# Side-chain changes in a minibinder against dynein light chain

The starting design was a 66-residue minibinder that lay with its fourth strand paired along a strand of its target, dynein light chain from Tremellomycetes. All structures and shifts in binding described here were computational predictions, unconfirmed by measurement.

Target sequence: MSSSGSTLLSPSEAKSGESGELVPLGGGGGAPVKAVIKNVDMSEEMQQRAVDTSSAALERYNVEKDIAMFVKREFDRLYGTTWHCVVGKNFGSFVTHETKNFIYFYLGPIAILLWKTS

Starting binder: PKTIRDGKYTIIERRTREGLHAAIYRDTPRGLAPLAYLFAPLEDPDNPPEDEYYLDDDGEIIIVVR

Predicted complex (target, then binder):
């Protein structure tokens, strides 16, 4: 609640869980990961899902391939095929995507490109 | 340029002094449909990354390795 959480959600959704406070007690688990959306054509709900899904992938995997596979597969399951995901540190891109189905964002040092084609 | 094909996707890869260029297409009955163009600058020429492209039957996961 207090220290600059970067959530996009209103306080009412924050209150539904035990996430009102984000200060880790003791030694704090993994590194804090900030989501920075650089370019997007996607609903707010899907944007939040992309960030949450990618955060979960980072908790489980260290290799960009596995992170990208996890995110792509979850989006295929949730929103239909075909989604594509590129994960890397430093890359430029140009993609052809369906309207309202594109996001490019960073989670910490990791850049994530996620988009849908027919 | 190096061409990588798996029956569903085609990747045309070029390495230049500036870095790796990858043009990625989906194979369709009407020809190659553009999917993405990626550019990854060469950051450490003494430790070139291993490029890994993962392609499966339902979709494509493309990893730009730096």
């Amino acid at each position: 609640m207090s220290s600059s959480g970067s959530t996009l959600l209103s306080p009412s959704e924050a209150k539904s869980g035990e996430s009102g406070e984000l200060v880790p007690l003791g030694g704090g688990g993994g590194a804090p990961v900030k989501a920075v959306i650089k370019n997007v054509d996607m609903s707010e709900e899907m944007q939040q899902r992309a960030v949450d899904t990618s955060s979960a992938a980072l908790e489980r995997y260290n290799v960009e391939k596995d992170i990208a596979m996890f995110v792509k597969r979850e989006f295929d399951r949730l929103y239909g095929t075909t989604w594509h995901c590129v994960v890397g540190k430093n890359f430029g891109s140009f993609v052809t995507h369906e309207t309202k189905n594109f996001i490019y964002f960073y989670l910490g040092p990791i850049a994530i490109l996620l988009w849908k084609t027919s | 340029p190096k061409t990588i094909r798996d029956g569903k996707y085609t990747i045309i890869e070029r390495r230049t002094r500036e870095g790796l260029h990858a043009a990625i297409y989906r194979d369709t009955p009407r020809g190659l449909a553009p999917l993405a163009y990626l550019f990854a600058p060469l950051e450490d020429p003494d430790n070139p990354p291993e490029d890994e492209y993962y392609l499966d039957d339902d979709g494509e996961i493309i990893i730009v390795v730096r």

Binder Tyr37 and Phe39 formed backbone hydrogen bonds with target Phe94 and Gly92. Around them, binder Leu35, Ala36 and Leu38 covered target His84, Val86, Ser93, Trp115 and Thr117, while binder Tyr54 reached Lys65 on a target helix.

## Step 1: p.Ile61Leu and p.Ile62Val

Both isoleucines, in the binder's sixth strand, had only grazed target Cys85. The predicted outcome was a large gain of affinity, and the variant became the current lead. Leu61 brushed target His84, Val62 settled against target Ala68, Met69 and Lys72, and binder Ile63 gained a backbone bond to target Cys85. The strand probably seated better.

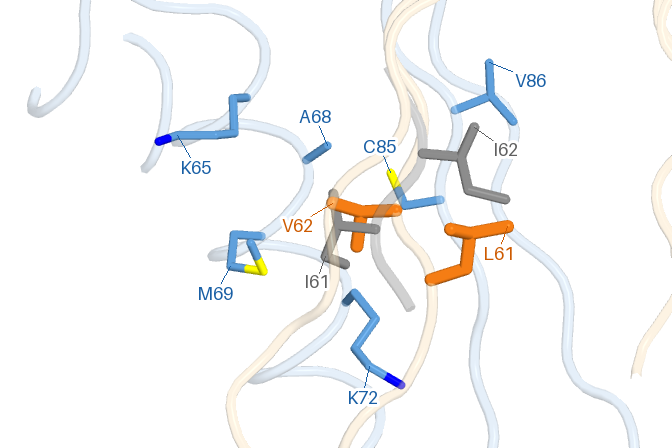
Changes p.Ile61Leu and p.Ile62Val, old side chains gray and new orange, with target Ala68, Met69, Lys72 and Cys85 in blue. These views use one predicted model apiece and draw its polar contacts as dashes; the text goes by what most predictions agree on, which may be fewer bonds.

## Step 2: p.Tyr9Gln and p.Asp56Trp

Binder Tyr9 had skimmed target His84, and fifth-strand Asp56 had formed a salt bridge with target Lys72. Judged against the current lead, the pair conferred greatly diminished predicted binding. Gln9 made no lasting contact, and Trp56 lay on target Met69 and Arg73. Binder Asp57 also lost its bridge to that arginine, suggesting that bulk replaced charge pairing poorly.

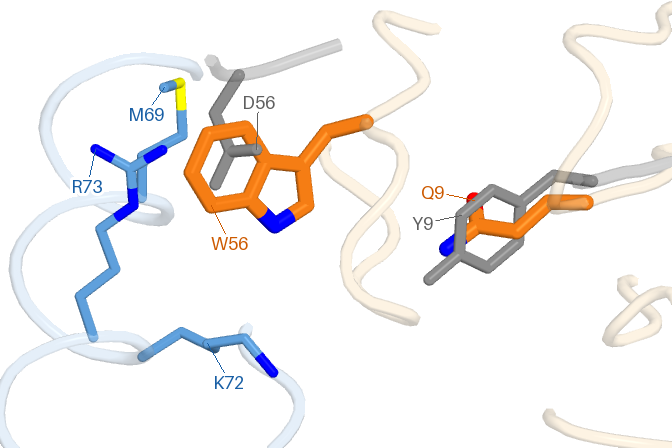
Changes p.Tyr9Gln and p.Asp56Trp with target Met69, Lys72 and Arg73, the old binder overlaid on the new pose.

## Step 3: p.Leu35Ile and p.Glu60Leu

Binder Leu35 had rested on target His84 and Trp115, and binder Glu60 on target Lys72 and Thr82. The changes hurt modelled binding badly. Ile35 kept both partners and bonded to the backbone of target Thr96, while Leu60 moved to target Ala68 and Met69. The backbone bond to target Cys85 disappeared, perhaps reflecting a disturbed sixth strand.

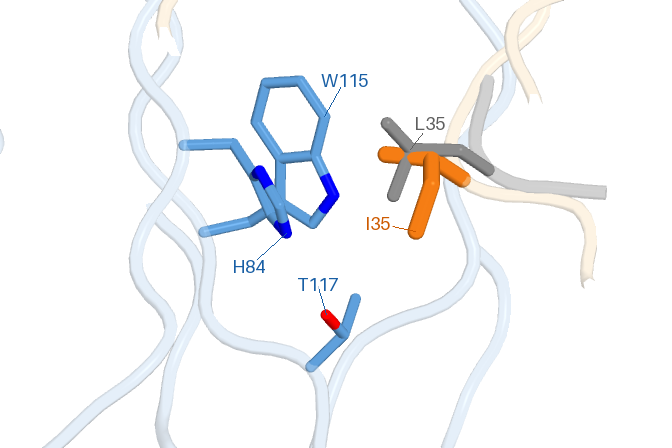
Change p.Leu35Ile beside target His84, Trp115 and Thr117.

## Step 4: p.Glu50Arg and p.Ile63Val

Binder Glu50 had lacked a stable partner, whereas binder Ile63 had touched target Val86 and paired with the backbone of target Cys85 and Val87. In comparison to the current lead, the variant showed a predicted gain in affinity and replaced it. Neither position altered its contacts, leaving the gain unexplained.

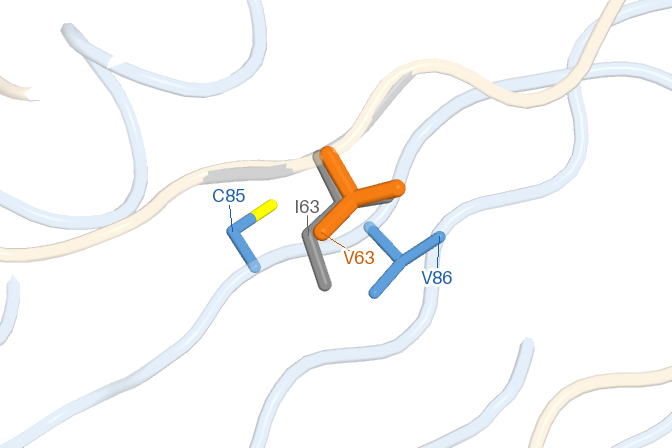
Change p.Ile63Val beside target Cys85 and Val86.

## Step 5: p.Asp6Leu and p.Val62Phe

Binder Asp6 had made no persistent contact, while binder Val62 had met target Ala68, Met69 and Lys72. Placed in the current lead, the changes shifted computed binding favorably and were carried forward. Leu6 remained unengaged, and Phe62 covered target Lys65, Ala68 and Met69. The ring plausibly fitted this helix face better, although its effect was not isolated.

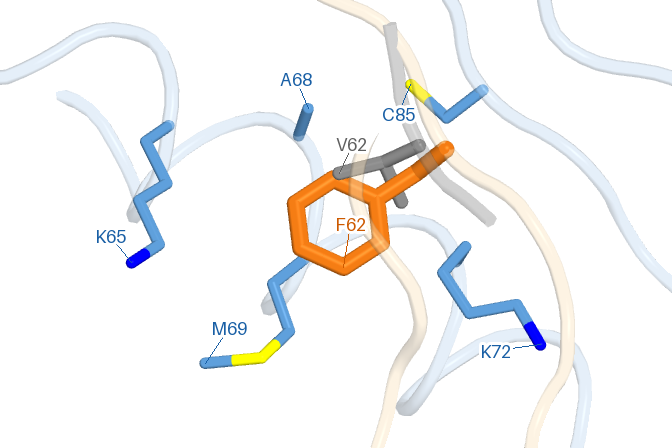
Change p.Val62Phe beside target Lys65, Ala68, Met69 and Lys72.

## Step 6: p.Leu35Arg and p.Leu38Phe

Binder Leu35 had covered target His84, Trp115 and Thr117, and binder Leu38 had covered target Val86 and Ser93. With these changes, the predicted interaction was severely undermined. No reliable binding arrangement emerged, so misplaced charge and crowding remained conjectures.

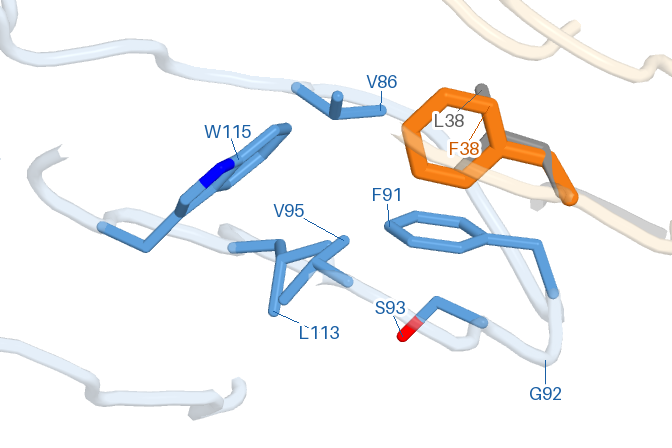
Change p.Leu38Phe among target Val86, Ser93 and Trp115.

## Step 7: p.Phe39Met and p.Glu60Asp

Binder Phe39 had bonded to the backbone of target Gly92, and binder Glu60 had touched target Thr82. The prediction was essentially no change in affinity, and the current lead stayed. Met39 preserved the backbone bond. Asp60 added a salt bridge to target Lys72, possibly offset by repulsion from target Asp76.

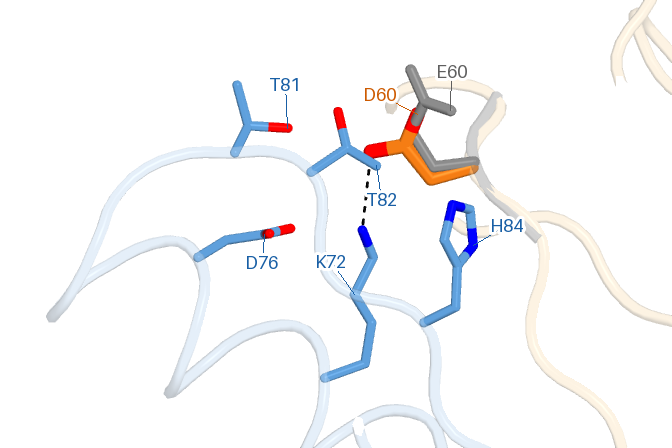
Change p.Glu60Asp near target Lys72, Asp76 and Thr82.

## Step 8: p.Ala36Gly and p.Val65His

Binder Ala36 had abutted target Trp115, while binder Val65 had touched target Phe91 and paired with target Val87. The changes conferred much weaker predicted binding than the current lead's. His65 retained those contacts and added a hydrogen bond to the backbone of target Asn90, but Gly36 lost the tryptophan. Removing the methyl group may have cost both packing and strand rigidity.

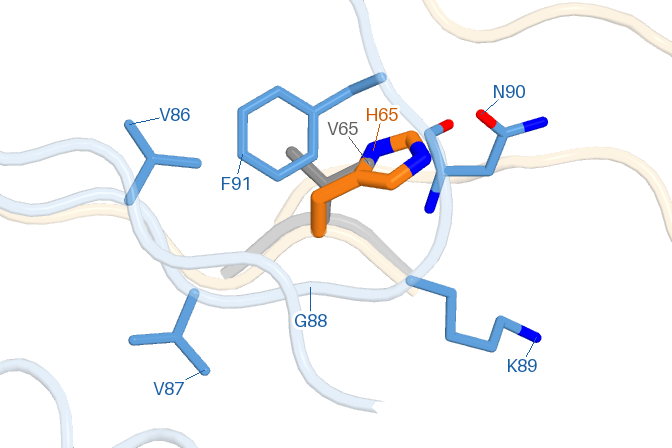
Change p.Val65His beside target Val87, Asn90 and Phe91.

## Step 9: p.Ala36Met and p.Phe62Ile

Binder Ala36 had met target Trp115, and binder Phe62 had spanned target Lys65, Ala68 and Met69. The changes hurt predicted binding. Met36 additionally reached target Val86, and Ile62 exchanged target Lys65 for Lys72. Binder Leu35 lost target Thr96 and Thr117, hinting that a larger neighbor displaced it.

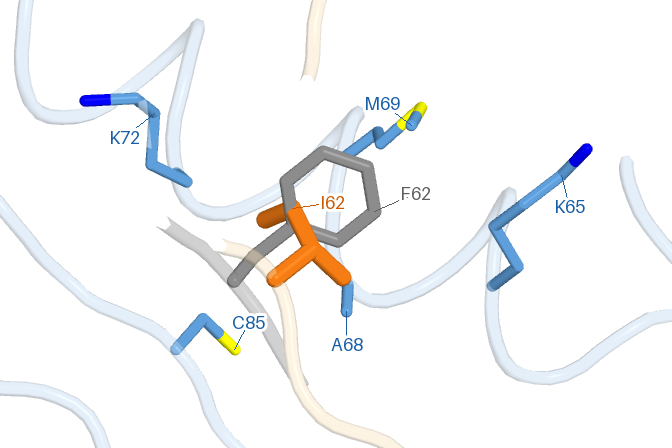
Change p.Phe62Ile against target Lys65, Ala68, Met69 and Lys72.

## Step 10: p.Tyr9Arg and p.Leu61Gln

Binder Tyr9 had leaned on target His84, to which the backbone of binder Leu61 was hydrogen-bonded. Compared with the current lead, the variant showed a large loss of computed affinity. Arg9 bonded to the histidine, Gln61 disengaged, and the binder shifted, breaking its Asp56 bridge to target Lys72. The more polar pair apparently supported the original seating poorly.

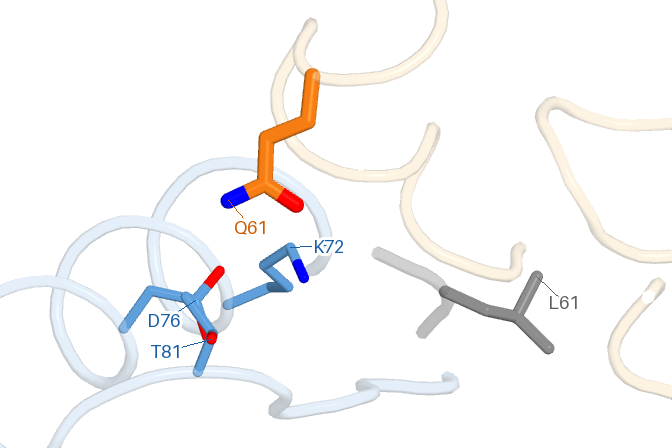
Change p.Leu61Gln near target Lys72, Asp76 and Thr81, the old binder overlaid on the new pose.

## Step 11: p.Leu38Ala and p.Phe62Tyr

Binder Leu38 had rested on target Val86 and Ser93, and binder Phe62 on the target helix. Introduced into the current lead, the changes shifted predicted binding very unfavorably. Tyr62 kept the helix contacts, but Ala38 merely brushed target Gly92 and Ser93, and salt bridges to target Arg73 vanished. Lost nonpolar packing was a likely contributor.

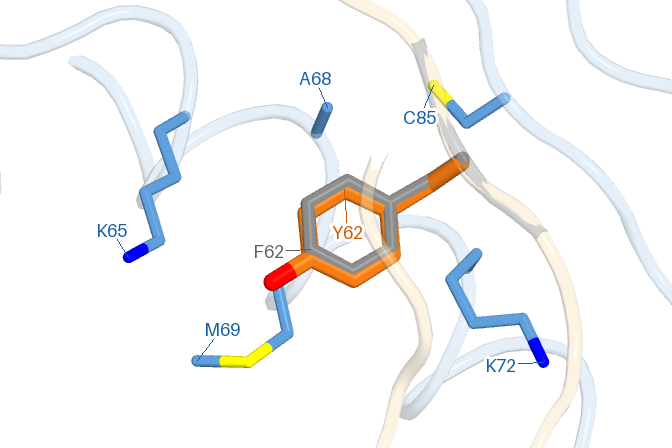
Change p.Phe62Tyr against target Lys65, Ala68 and Met69.

## Step 12: p.Pro41Gln and p.Tyr54Gln

Binder Pro41 had contacted target Asn90, and binder Tyr54 had lain against target Lys65. The changes greatly undermined the modelled interaction. The binder could not be placed with confidence, perhaps because flexible amides substituted poorly for rigid rings.

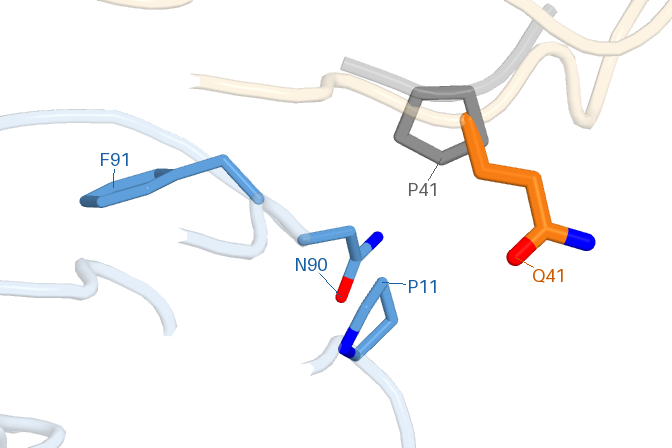
Change p.Pro41Gln near target Pro11, Asn90 and Phe91.

## Step 13: p.Phe39Leu and p.Tyr54Phe

Binder Phe39 had paired with target Gly92, and binder Tyr54 had touched target Lys65. The predicted outcome was roughly unchanged affinity, and the pair was not retained. Both contacts survived, suggesting that neither the ring at position 39 nor the hydroxyl at 54 was needed.

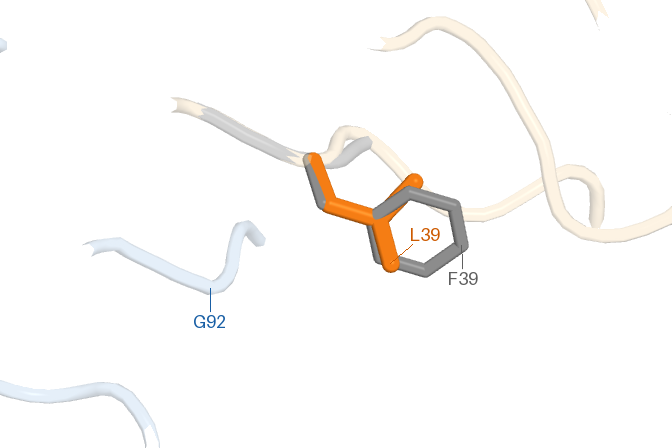
Change p.Phe39Leu beside target Gly92.

## Step 14: p.Glu60Asn and p.Leu61Ile

Binder Glu60 had touched target Thr82, and the backbone of binder Leu61 had bonded to target His84. Against the current lead, the pair conferred no appreciable change in predicted binding and was set aside. Both contacts persisted, implying that neither the charge nor the particular branching was essential.

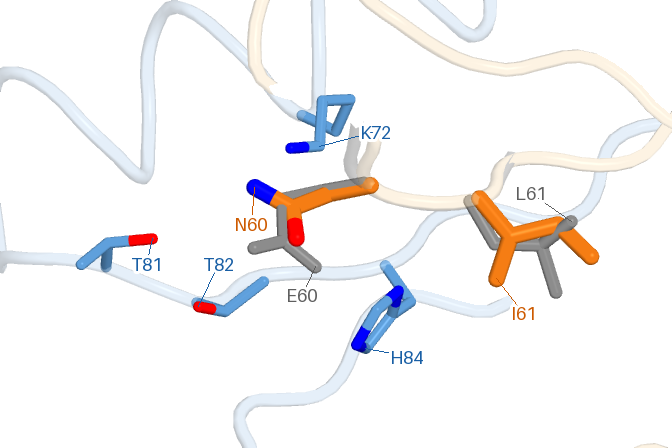
Changes p.Glu60Asn and p.Leu61Ile near target Lys72, Thr82 and His84.

## Step 15: p.Leu35Tyr and p.Val65Phe

Binder Leu35 and Val65 had made backbone bonds with target Thr96 and Val87, respectively, alongside their side-chain packing. The changes hurt computed binding severely. Tyr35 hydrogen-bonded to target His84 and met Trp115, and binder Phe65 touched target Phe91, but both backbone bonds were gone. The rings may have pried the paired strands apart.

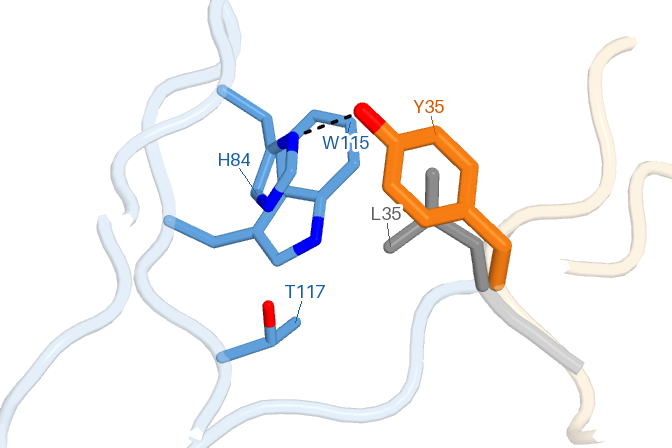
Change p.Leu35Tyr beside target His84, Trp115 and Thr117.

## Step 16: p.Glu60Leu and p.Phe62Trp

Binder Glu60 had met target Thr82, and binder Phe62 had covered the target helix. Relative to the current lead, the variant showed a steep predicted loss of affinity. Its placement was too uncertain to assign contacts, although two bulky nonpolar residues might have competed for one surface.

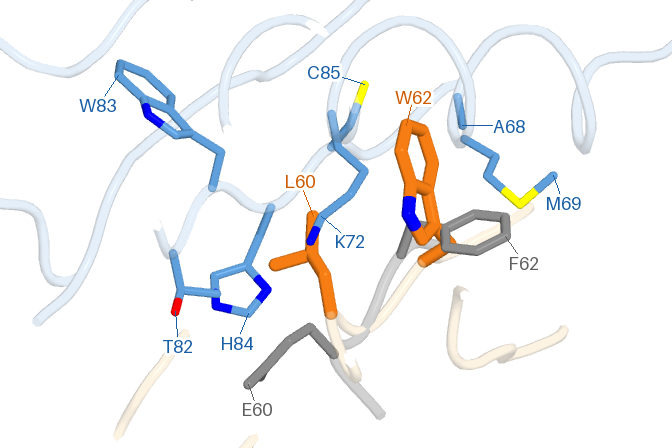
Changes p.Glu60Leu and p.Phe62Trp near target Ala68, Met69 and Thr82, the variant overlaid on the earlier pose.

## Step 17: p.Ala36Glu and p.Phe39Met

Binder Ala36 had abutted target Trp115, and binder Phe39 had paired with target Gly92. Placed in the current lead, the changes shifted expected binding unfavorably. Glu36 bonded to target Ser93 and lay against target Val95 and Trp115, while binder Met39 kept its backbone bond. Since that methionine had been tolerated in step 7, a charge in nonpolar surroundings was the likelier cause.

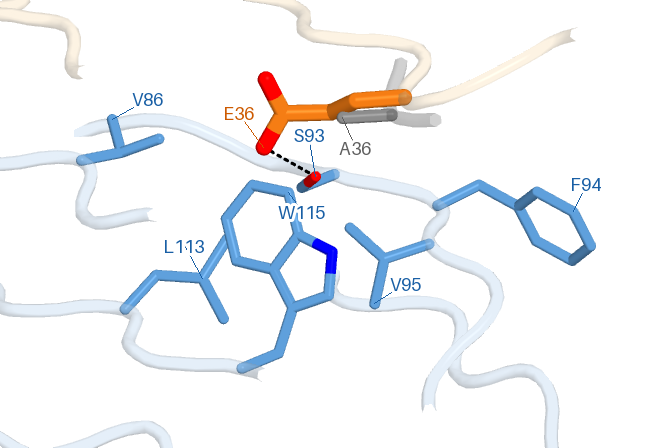
Change p.Ala36Glu among target Ser93, Val95 and Trp115.

## Step 18: p.Leu35Asn and p.Glu60Met

Binder Leu35 had covered target His84, Trp115 and Thr117, and binder Glu60 had touched target Thr82. Owing to these changes, the predicted interaction was heavily undermined. No dependable model of the complex resulted, but asparagine was plausibly too polar for the aromatic patch.

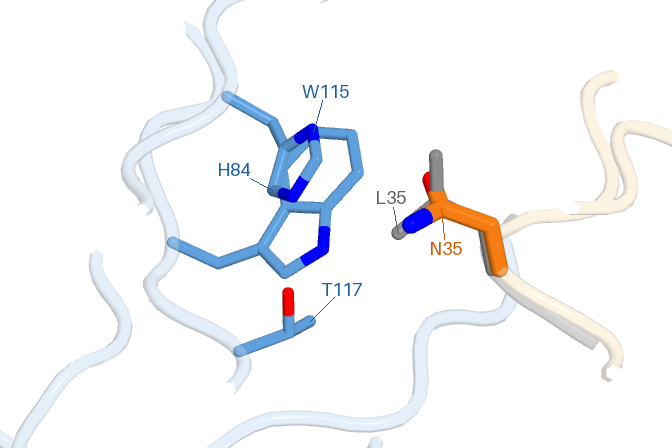
Change p.Leu35Asn beside target His84, Trp115 and Thr117.

## The resulting design and the target's preferences

The best design overall came from step 5 and was predicted to bind far better than the start, through a confidently modelled interface. It carried p.Asp6Leu, p.Glu50Arg, p.Ile61Leu, p.Ile62Phe (by way of valine) and p.Ile63Val.

Final binder: PKTIRLGKYTIIERRTREGLHAAIYRDTPRGLAPLAYLFAPLEDPDNPPRDEYYLDDDGELFVVVR

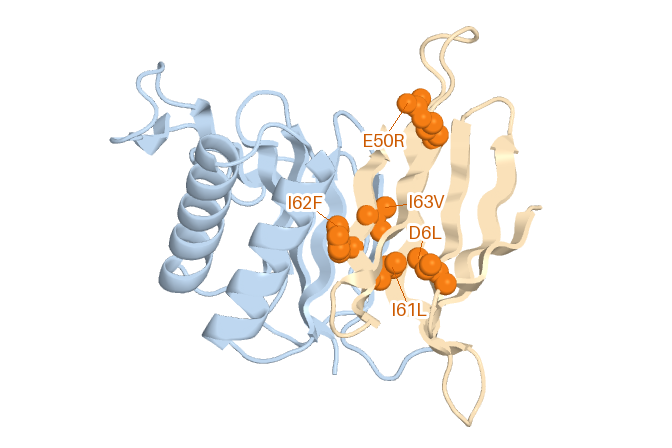
The final complex, with the target pale blue, the binder pale orange and side chains differing from the start as orange spheres.

Because changes came in pairs, single-position preferences remained inferences. The predictions favored backbone pairing along two binder strands, the fourth with target Gly92, Phe94 and Thr96 and the sixth with target Cys85 and Val87. On the binder, they favored leucines at 35 and 38 and a small alanine at 36 over the target sheet, valines at 63 and 65, and phenylalanine at 62 against the helix. They also favored keeping binder Pro41, an aromatic ring at 54, and aspartates at 56 and 58 facing the basic patch of target Lys72 and Arg73.

Binder position 39 tolerated methionine or leucine, 60 accepted aspartate or asparagine, and 61 accepted isoleucine. The predictions disfavored variants that replaced binder residues 35, 36 or 38, made 60 nonpolar, or put rings at 56 or 65, even when new contacts appeared.